The target was a HicB-like antitoxin of toxin-antitoxin system domain-containing protein from the Patescibacteria group.

Target sequence: MKTNTNYTFRIIIEPDEGGAFHGYVPALSGCHTFGPTIEETRKNLKDAISIYVSSLVADGECVPQDKSFESFETVTKKELEAVYA

Starting minibinder sequence: GLFISVYEGKKKALLFVLVPAKDRKEGVFIIFRLNKETGRVEEVRINVPKERNEEIEEKERKAREVAEALLSRPPGEPITLEELIELLRRAFNQ

In silico complex, binder last:
Amino acid sequence: MKTNTNYTFRIIIEPDEGGAFHGYVPALSGCHTFGPTIEETRKNLKDAISIYVSSLVADGECVPQDKSFESFETVTKKELEAVYA
Amino acid sequence: GLFISVYEGKKKALLFVLVPAKDRKEGVFIIFRLNKETGRVEEVRINVPKERNEEIEEKERKAREVAEALLSRPPGEPITLEELIELLRRAFNQ
């Protein structure tokens, strides 16, 4: 029986058309927030995550976890030119 | 405008509500938890910016009034998810 469980989620924060920021949590459907800065959006998203997860735990529902591997890949101009050279 | 994102679980629904200011740089963010089995709103979380102008203060005041009304709603007057969404849209559609 676990007595201390940490939940970790990947978050996405994107600029919006109006100069604000939109945030969401891919593993938590519907968990969205907004803020005037990235920092405030992240803070609001933490609060949203907290309520979302606590509600699932209280109901005995499975807490989705972000188990995906993510990385960023860069293809340089030189690499592209080498392919066609 | 008013933005609502919804998570609907088996027993609970969570509504993530954004009430933006006119400049869209700030707003009031509200989270509602609805117990679908009892028709009661169980929790409301209201997040406001640290620095508040008059517009944000008005939206915060409205959010707290709506929260109090929902949290104090009589047990014999349950609310459905659809009714809650409509109530919120009417309350903040200005």
């Amino acid at each position: 029986m676990k007595t201390n469980t940490n939940y970790t989620f990947r978050i996405i924060i994107e600029p919006d058309e109006g100069g604000a920021f939109h945030g969401y949590v891919p593993a938590l459907s519907g968990c969205h927030t907004f803020g005037p800065t990235i920092e405030e959006t992240r803070k609001n998203l933490k609060d949203a995550i907290s309520i979302y997860v606590s509600s699932l735990v209280a109901d005995g529902e499975c807490v989705p976890q972000d188990k995906s591997f993510e990385s960023f890949e860069t293809v340089t101009k030189k690499e592209l030119e080498a392919v066609y050279a | 405008g008013l933005f609502i994102s919804v998570y609907e679980g088996k027993k609970k629904a969570l509504l993530f509500v954004l009430v933006p200011a006119k400049d869209r740089k700030e707003g009031v963010f509200i989270i509602f938890r609805l117990n679908k089995e009892t028709g009661r709103v169980e929790e409301v979380r209201i997040n406001v910016p640290k620095e508040r102008n008059e517009e944000i203060e008005e939206k915060e005041r409205k959010a707290r009034e709506v929260a109090e009304a929902l949290l104090s709603r009589p047990p014999g007057e349950p609310i459905t998810l659809e009714e809650l969404i409509e109530l919120l849209r009417r309350a903040f559609n200005q």

All structures and binding effects described here were computed, and none was checked by experiment.

## Position 31, I to P

Changing I to P at position 31, in the binder's third strand, left predicted affinity about the same. I31 lay against target A48 and I51, while proline reached only I51. Binder F16 also picked up target I51, one of several small shifts that may have compensated. The starting design remained the running best.

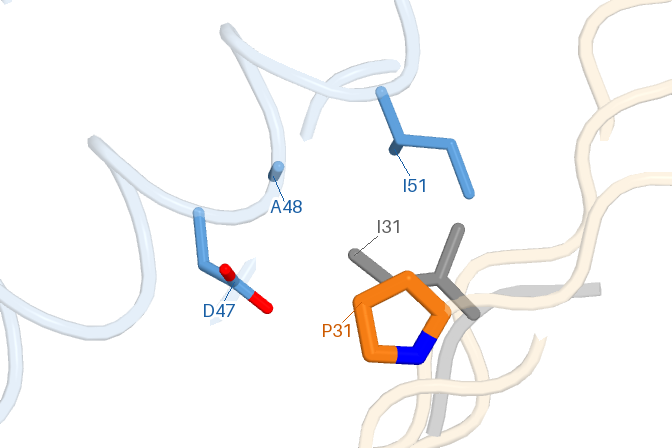
Binder I (gray) to P (orange) at position 31, with target D47, A48 and I51 in blue. Dashes in these pictures mark polar contacts in a single prediction; the description keeps to bonds found in a majority of the models.

## Position 12, K to M

The substitution of K to M at position 12, in the second strand, was predicted to be harmless but was not kept. Both residues rested against target D59. Binder M12 and K11 added hydrogen bonds to D59 through the backbone, with no evident benefit.

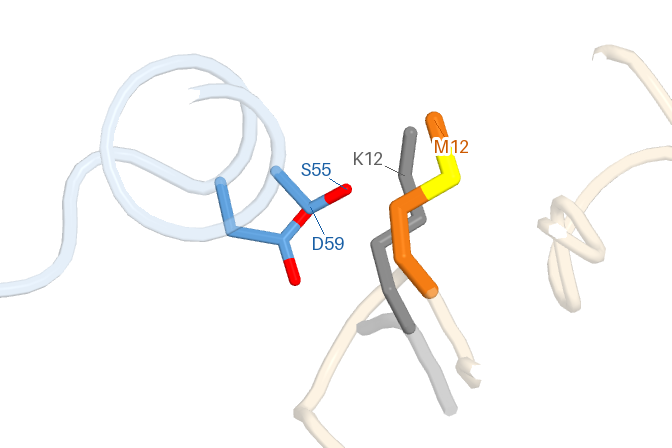
K to M at binder position 12, with target S55 and D59.

## Position 75, P to K

A candidate with P to K at position 75 scored level with the running best and was set aside. Neither residue at this loop site made lasting contact with the target, which probably explains the indifference.

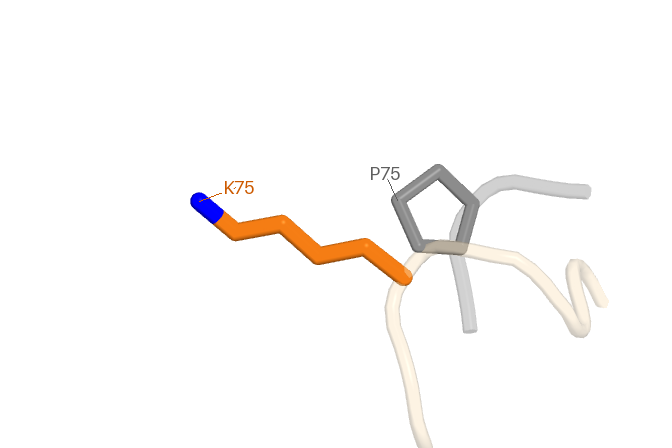
P to K at binder position 75, with no target residue near enough to show.

## Position 26, E to S

With E to S at position 26, predicted affinity increased. The loop glutamate had leaned on target P36, whereas serine only grazed target F34 and P36, and binder P49 now met P36. Removing a long, charged side chain may have eased the approach to this nonpolar patch. The candidate became the running best.

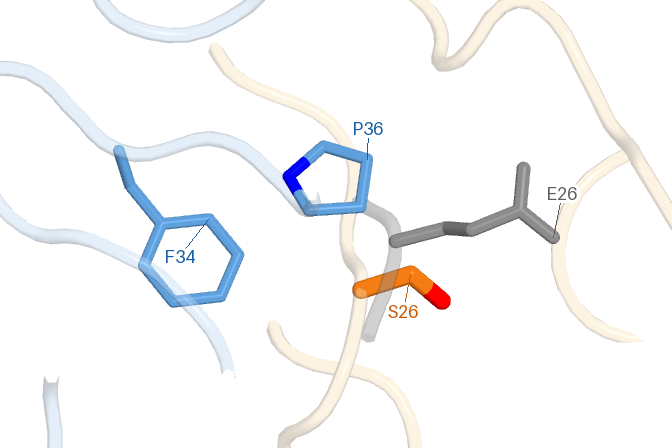
E to S at binder position 26, beside target F34 and P36.

## Position 18, L to N

Changing L to N at position 18, in the second strand, was predicted to improve binding greatly. Asparagine sat against target F34 as leucine had, while binder F3 gained contacts with target H32 and F34. The smaller, polar side chain may have let the first strand settle against those rings. N18 was carried forward with S26.

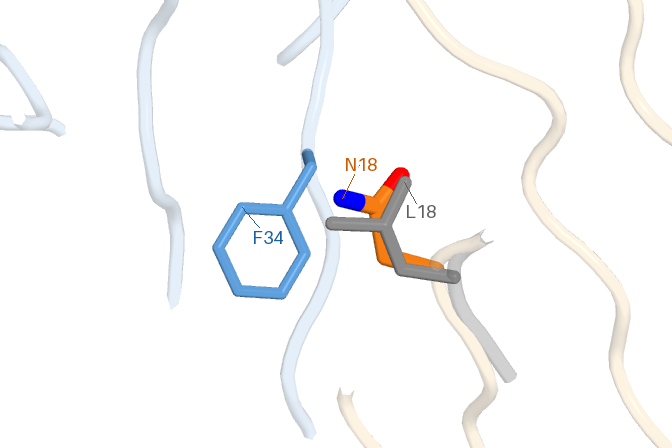
L to N at binder position 18, next to target F34.

## Position 47, N to S

N to S at position 47, in the fourth strand, made little difference to predicted binding. In the running best, asparagine lay against target N44, and serine formed a hydrogen bond to it instead. Either small polar residue seemed adequate, and N47 stayed.

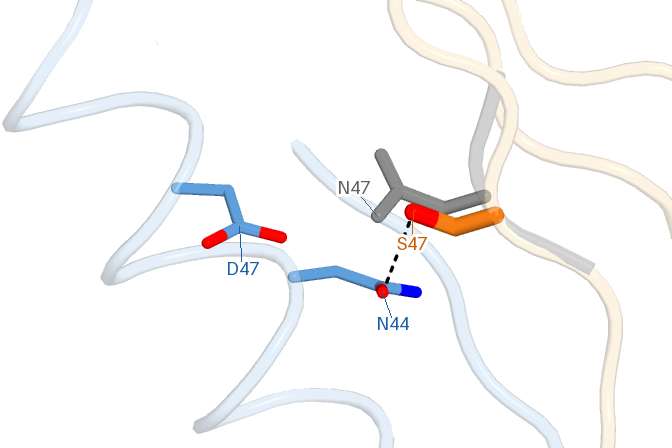
N to S at binder position 47, with target N44 and D47.

## Position 7, Y to F

The candidate with Y to F at position 7 was about as likely to bind as the running best, by the model. From the first strand, both rings pressed against target Y52 and L56, suggesting that the hydroxyl contributed little. Y7 was retained.

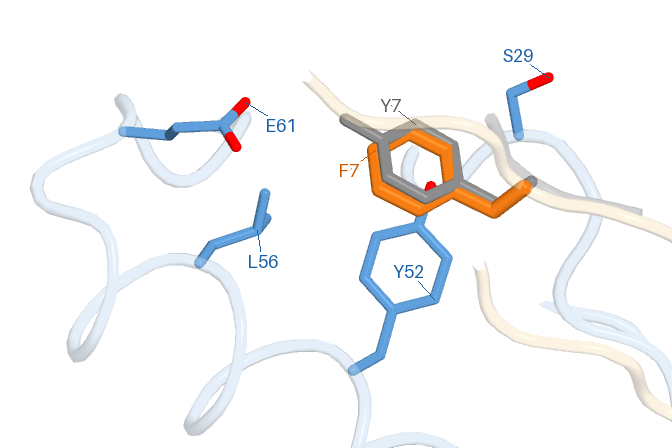
Y to F at binder position 7, with target S29, Y52, L56 and E61.

## Position 49, P to E

After P to E at position 49, predicted affinity decreased sharply. The loop proline had rested on target P36. Glutamate gave that up and put a negative charge near target E40, so repulsion, perhaps with a loss of loop rigidity, was a plausible cause. New contacts from binder K25 to target G19 and P36 did not compensate, and P49 stayed.

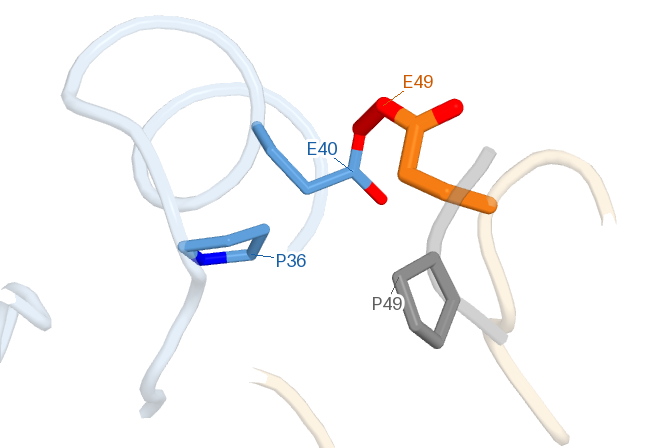
P to E at binder position 49, with target P36 and E40.

## Position 16, F to W

F to W at position 16, in the second strand, was predicted to be very harmful and was dropped. Phenylalanine had nestled among target G30, C31, A48 and Y52. The tryptophan candidate could not be placed reliably on the target, so its contacts were unknown. The larger ring may not have fitted the site.

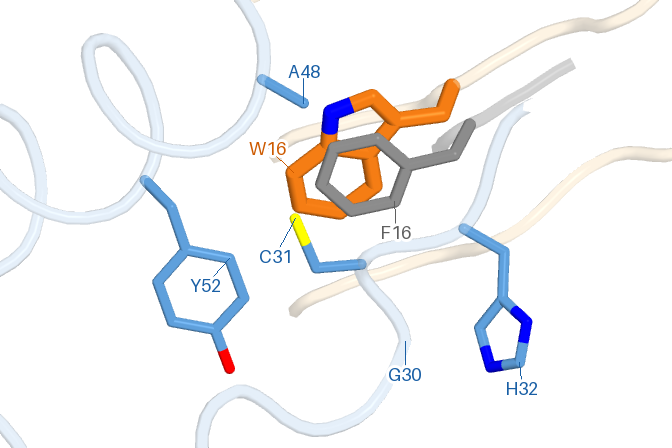
F to W at binder position 16, with target G30, C31, H32, A48 and Y52.

## Position 24, R to K

Substituting R to K at position 24 left predicted affinity essentially unchanged. The loop arginine only skimmed target E17 through A20, while lysine formed a salt bridge with E17. Ion pairs at an interface edge often yield little because water competes for both charges. R24 was kept.

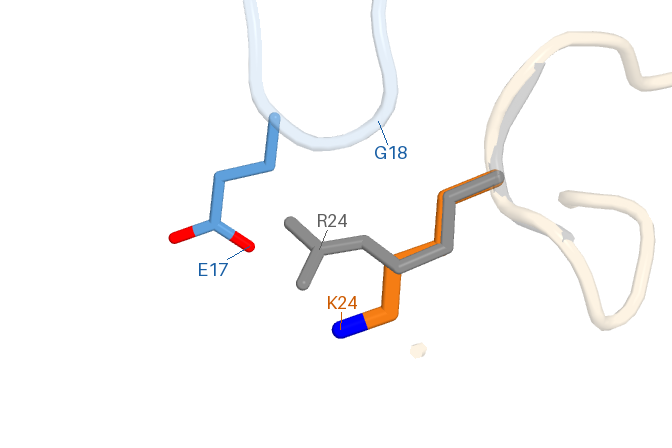
R to K at binder position 24, near target E17 and G18.

## Position 20, P to F

The candidate with P to F at position 20 scored above the running best and replaced it. Proline, in the second strand, had no stable contact with the target, but phenylalanine reached target F34. Binder N18 added a contact with target T33 and a hydrogen bond to the F34 backbone, and binder K25 met target G19.

Aromatic packing and a more regular strand may have outweighed the packing lost between binder F29, N47 and P49 and target H32, N44 and P36, respectively.

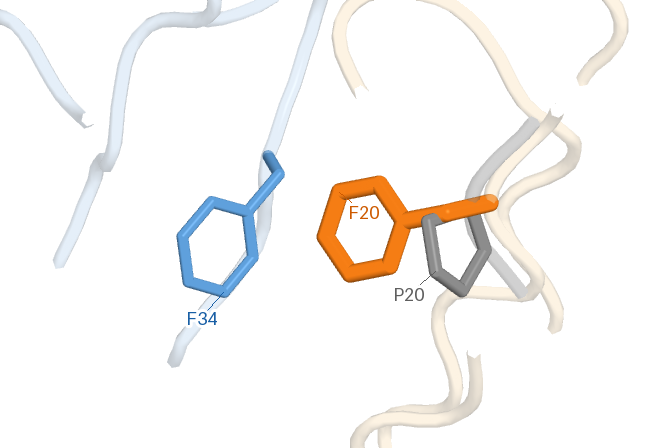
P to F at binder position 20, beside target F34.

## Position 25, K to H

K to H at position 25 was predicted to be neutral and was not adopted. The loop lysine lay against target G19 and P36. Histidine kept P36 and formed hydrogen bonds to the backbone of target G18 and G19, while binder R24 gained a salt bridge with target D16. The contacts did not explain the lack of benefit.

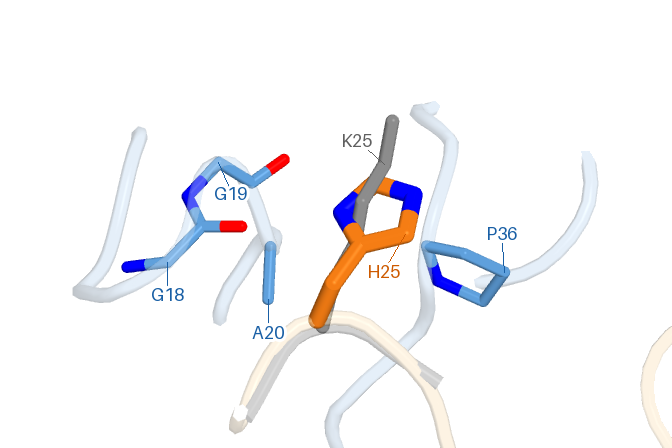
K to H at binder position 25, with target G18, G19, A20 and P36.

## Position 11, K to E

With K to E at position 11, the candidate scored on a par with the running best. Lysine had touched target D59 from a loop. Glutamate brought a like charge close to D59, and binder K12 lost its salt bridge there. New backbone hydrogen bonds from both positions to D59 may have offset the cost. K11 stayed.

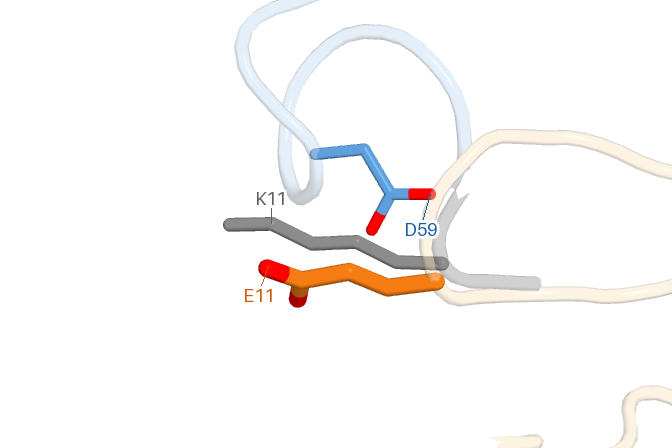
K to E at binder position 11, next to target D59.

## Position 18, N to I

Changing N to I at position 18 was predicted to impair binding severely, and N18 was kept. Isoleucine still touched target F34 but lost the hydrogen bond to its backbone and the contact with target T33. Among other losses, binder F3 left F34. Since leucine had also fared much worse than asparagine, this site appeared to prefer a compact polar group to a branched hydrocarbon.

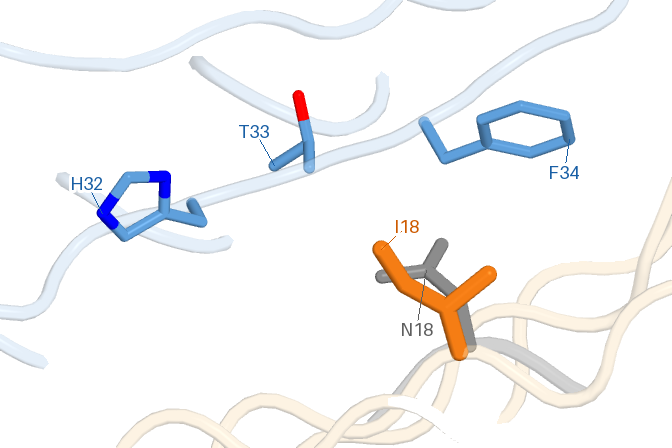
N to I at binder position 18, with target H32, T33 and F34.

## Position 20, F to Y

F to Y at position 20 made the candidate less likely to bind, by the model. Both rings met target F34, but with tyrosine, binder F3 came away from target H32 and F34, and binder K12 lost its salt bridge to target D59. Accommodating the hydroxyl may have disturbed the aromatic cluster. F20 remained.

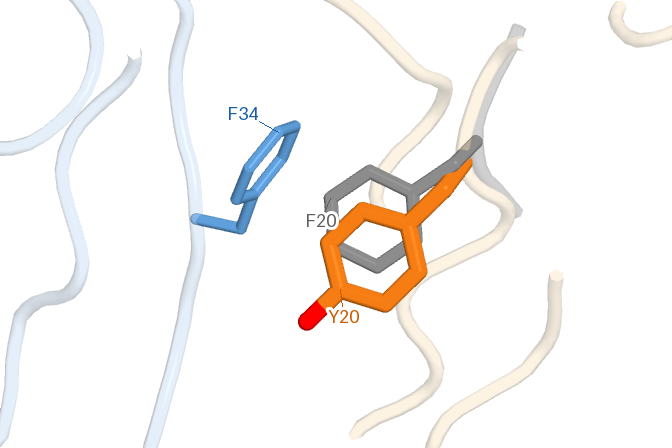
F to Y at binder position 20, beside target F34.

## Position 50, K to N

After K to N at position 50, predicted affinity held steady. Both loop residues lay against target E40, and asparagine added side-chain and backbone hydrogen bonds to it. These may simply have replaced the attraction of lysine's positive charge. The running best kept K50.

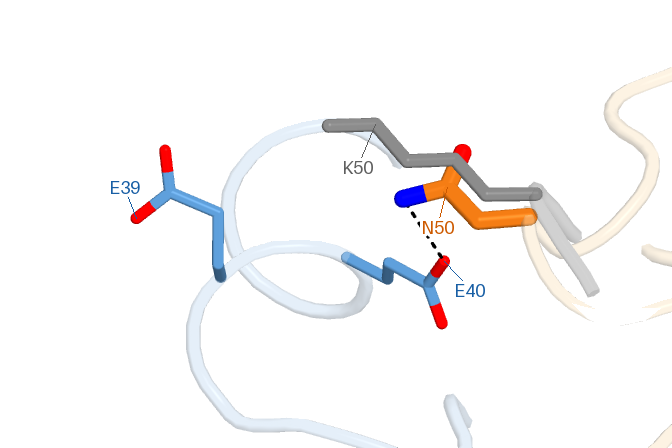
K to N at binder position 50, with target E39 and E40.

## Position 10, K to S

K to S at position 10 was predicted neither to help nor to harm, and was not carried forward. Lysine only brushed target E61, whereas serine formed hydrogen bonds to it through both backbone and side chain. In this loop, such bonds may have been worth little more than bonds to water.

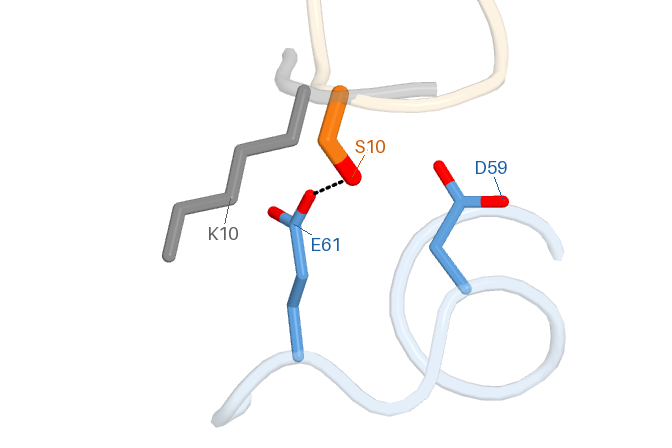
K to S at binder position 10, with target D59 and E61.

## The overall best design

The overall best combined E to S at position 26, L to N at position 18 and P to F at position 20. It scored far above the starting design, and its interface was predicted with confidence.

Final sequence: GLFISVYEGKKKALLFVNVFAKDRKSGVFIIFRLNKETGRVEEVRINVPKERNEEIEEKERKAREVAEALLSRPPGEPITLEELIELLRRAFNQ

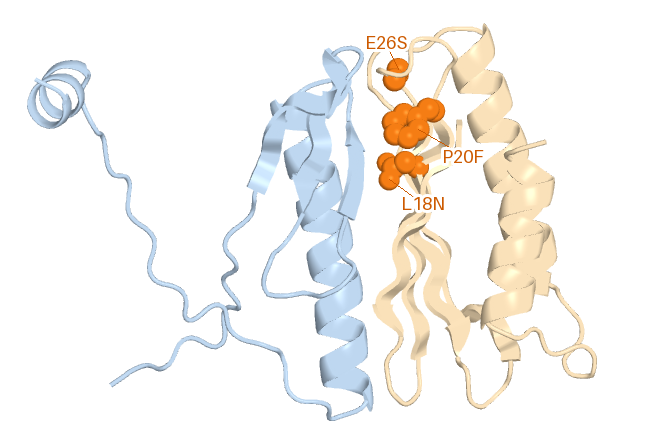
The final complex, with the target in pale blue, the binder in pale orange and side chains that differ from the start as orange spheres.

The predictions favored a binder whose strands covered both the target's H32 to F34 strand and its helix. At the target strand, they favored asparagine at binder position 18, able to bond to the backbone, and phenylalanine at 20, joining binder F3 around target F34. Small, uncharged serine was preferred to glutamate at binder position 26.

Along the helix, binder Y7, L14, F16, F29 and I31 formed a largely nonpolar surface over target A48, I51, Y52 and L56, with phenylalanine tolerated at 7 and proline at 31. Binder R45 and N47 supplied polar partners for target D47 and N44. Extra hydrogen bonds and salt bridges from the binder's loops brought no clear predicted gain.

The predictions argued against tryptophan at binder position 16, leucine or isoleucine at 18, proline or tyrosine at 20, and glutamate in place of proline at 49, close to target E40.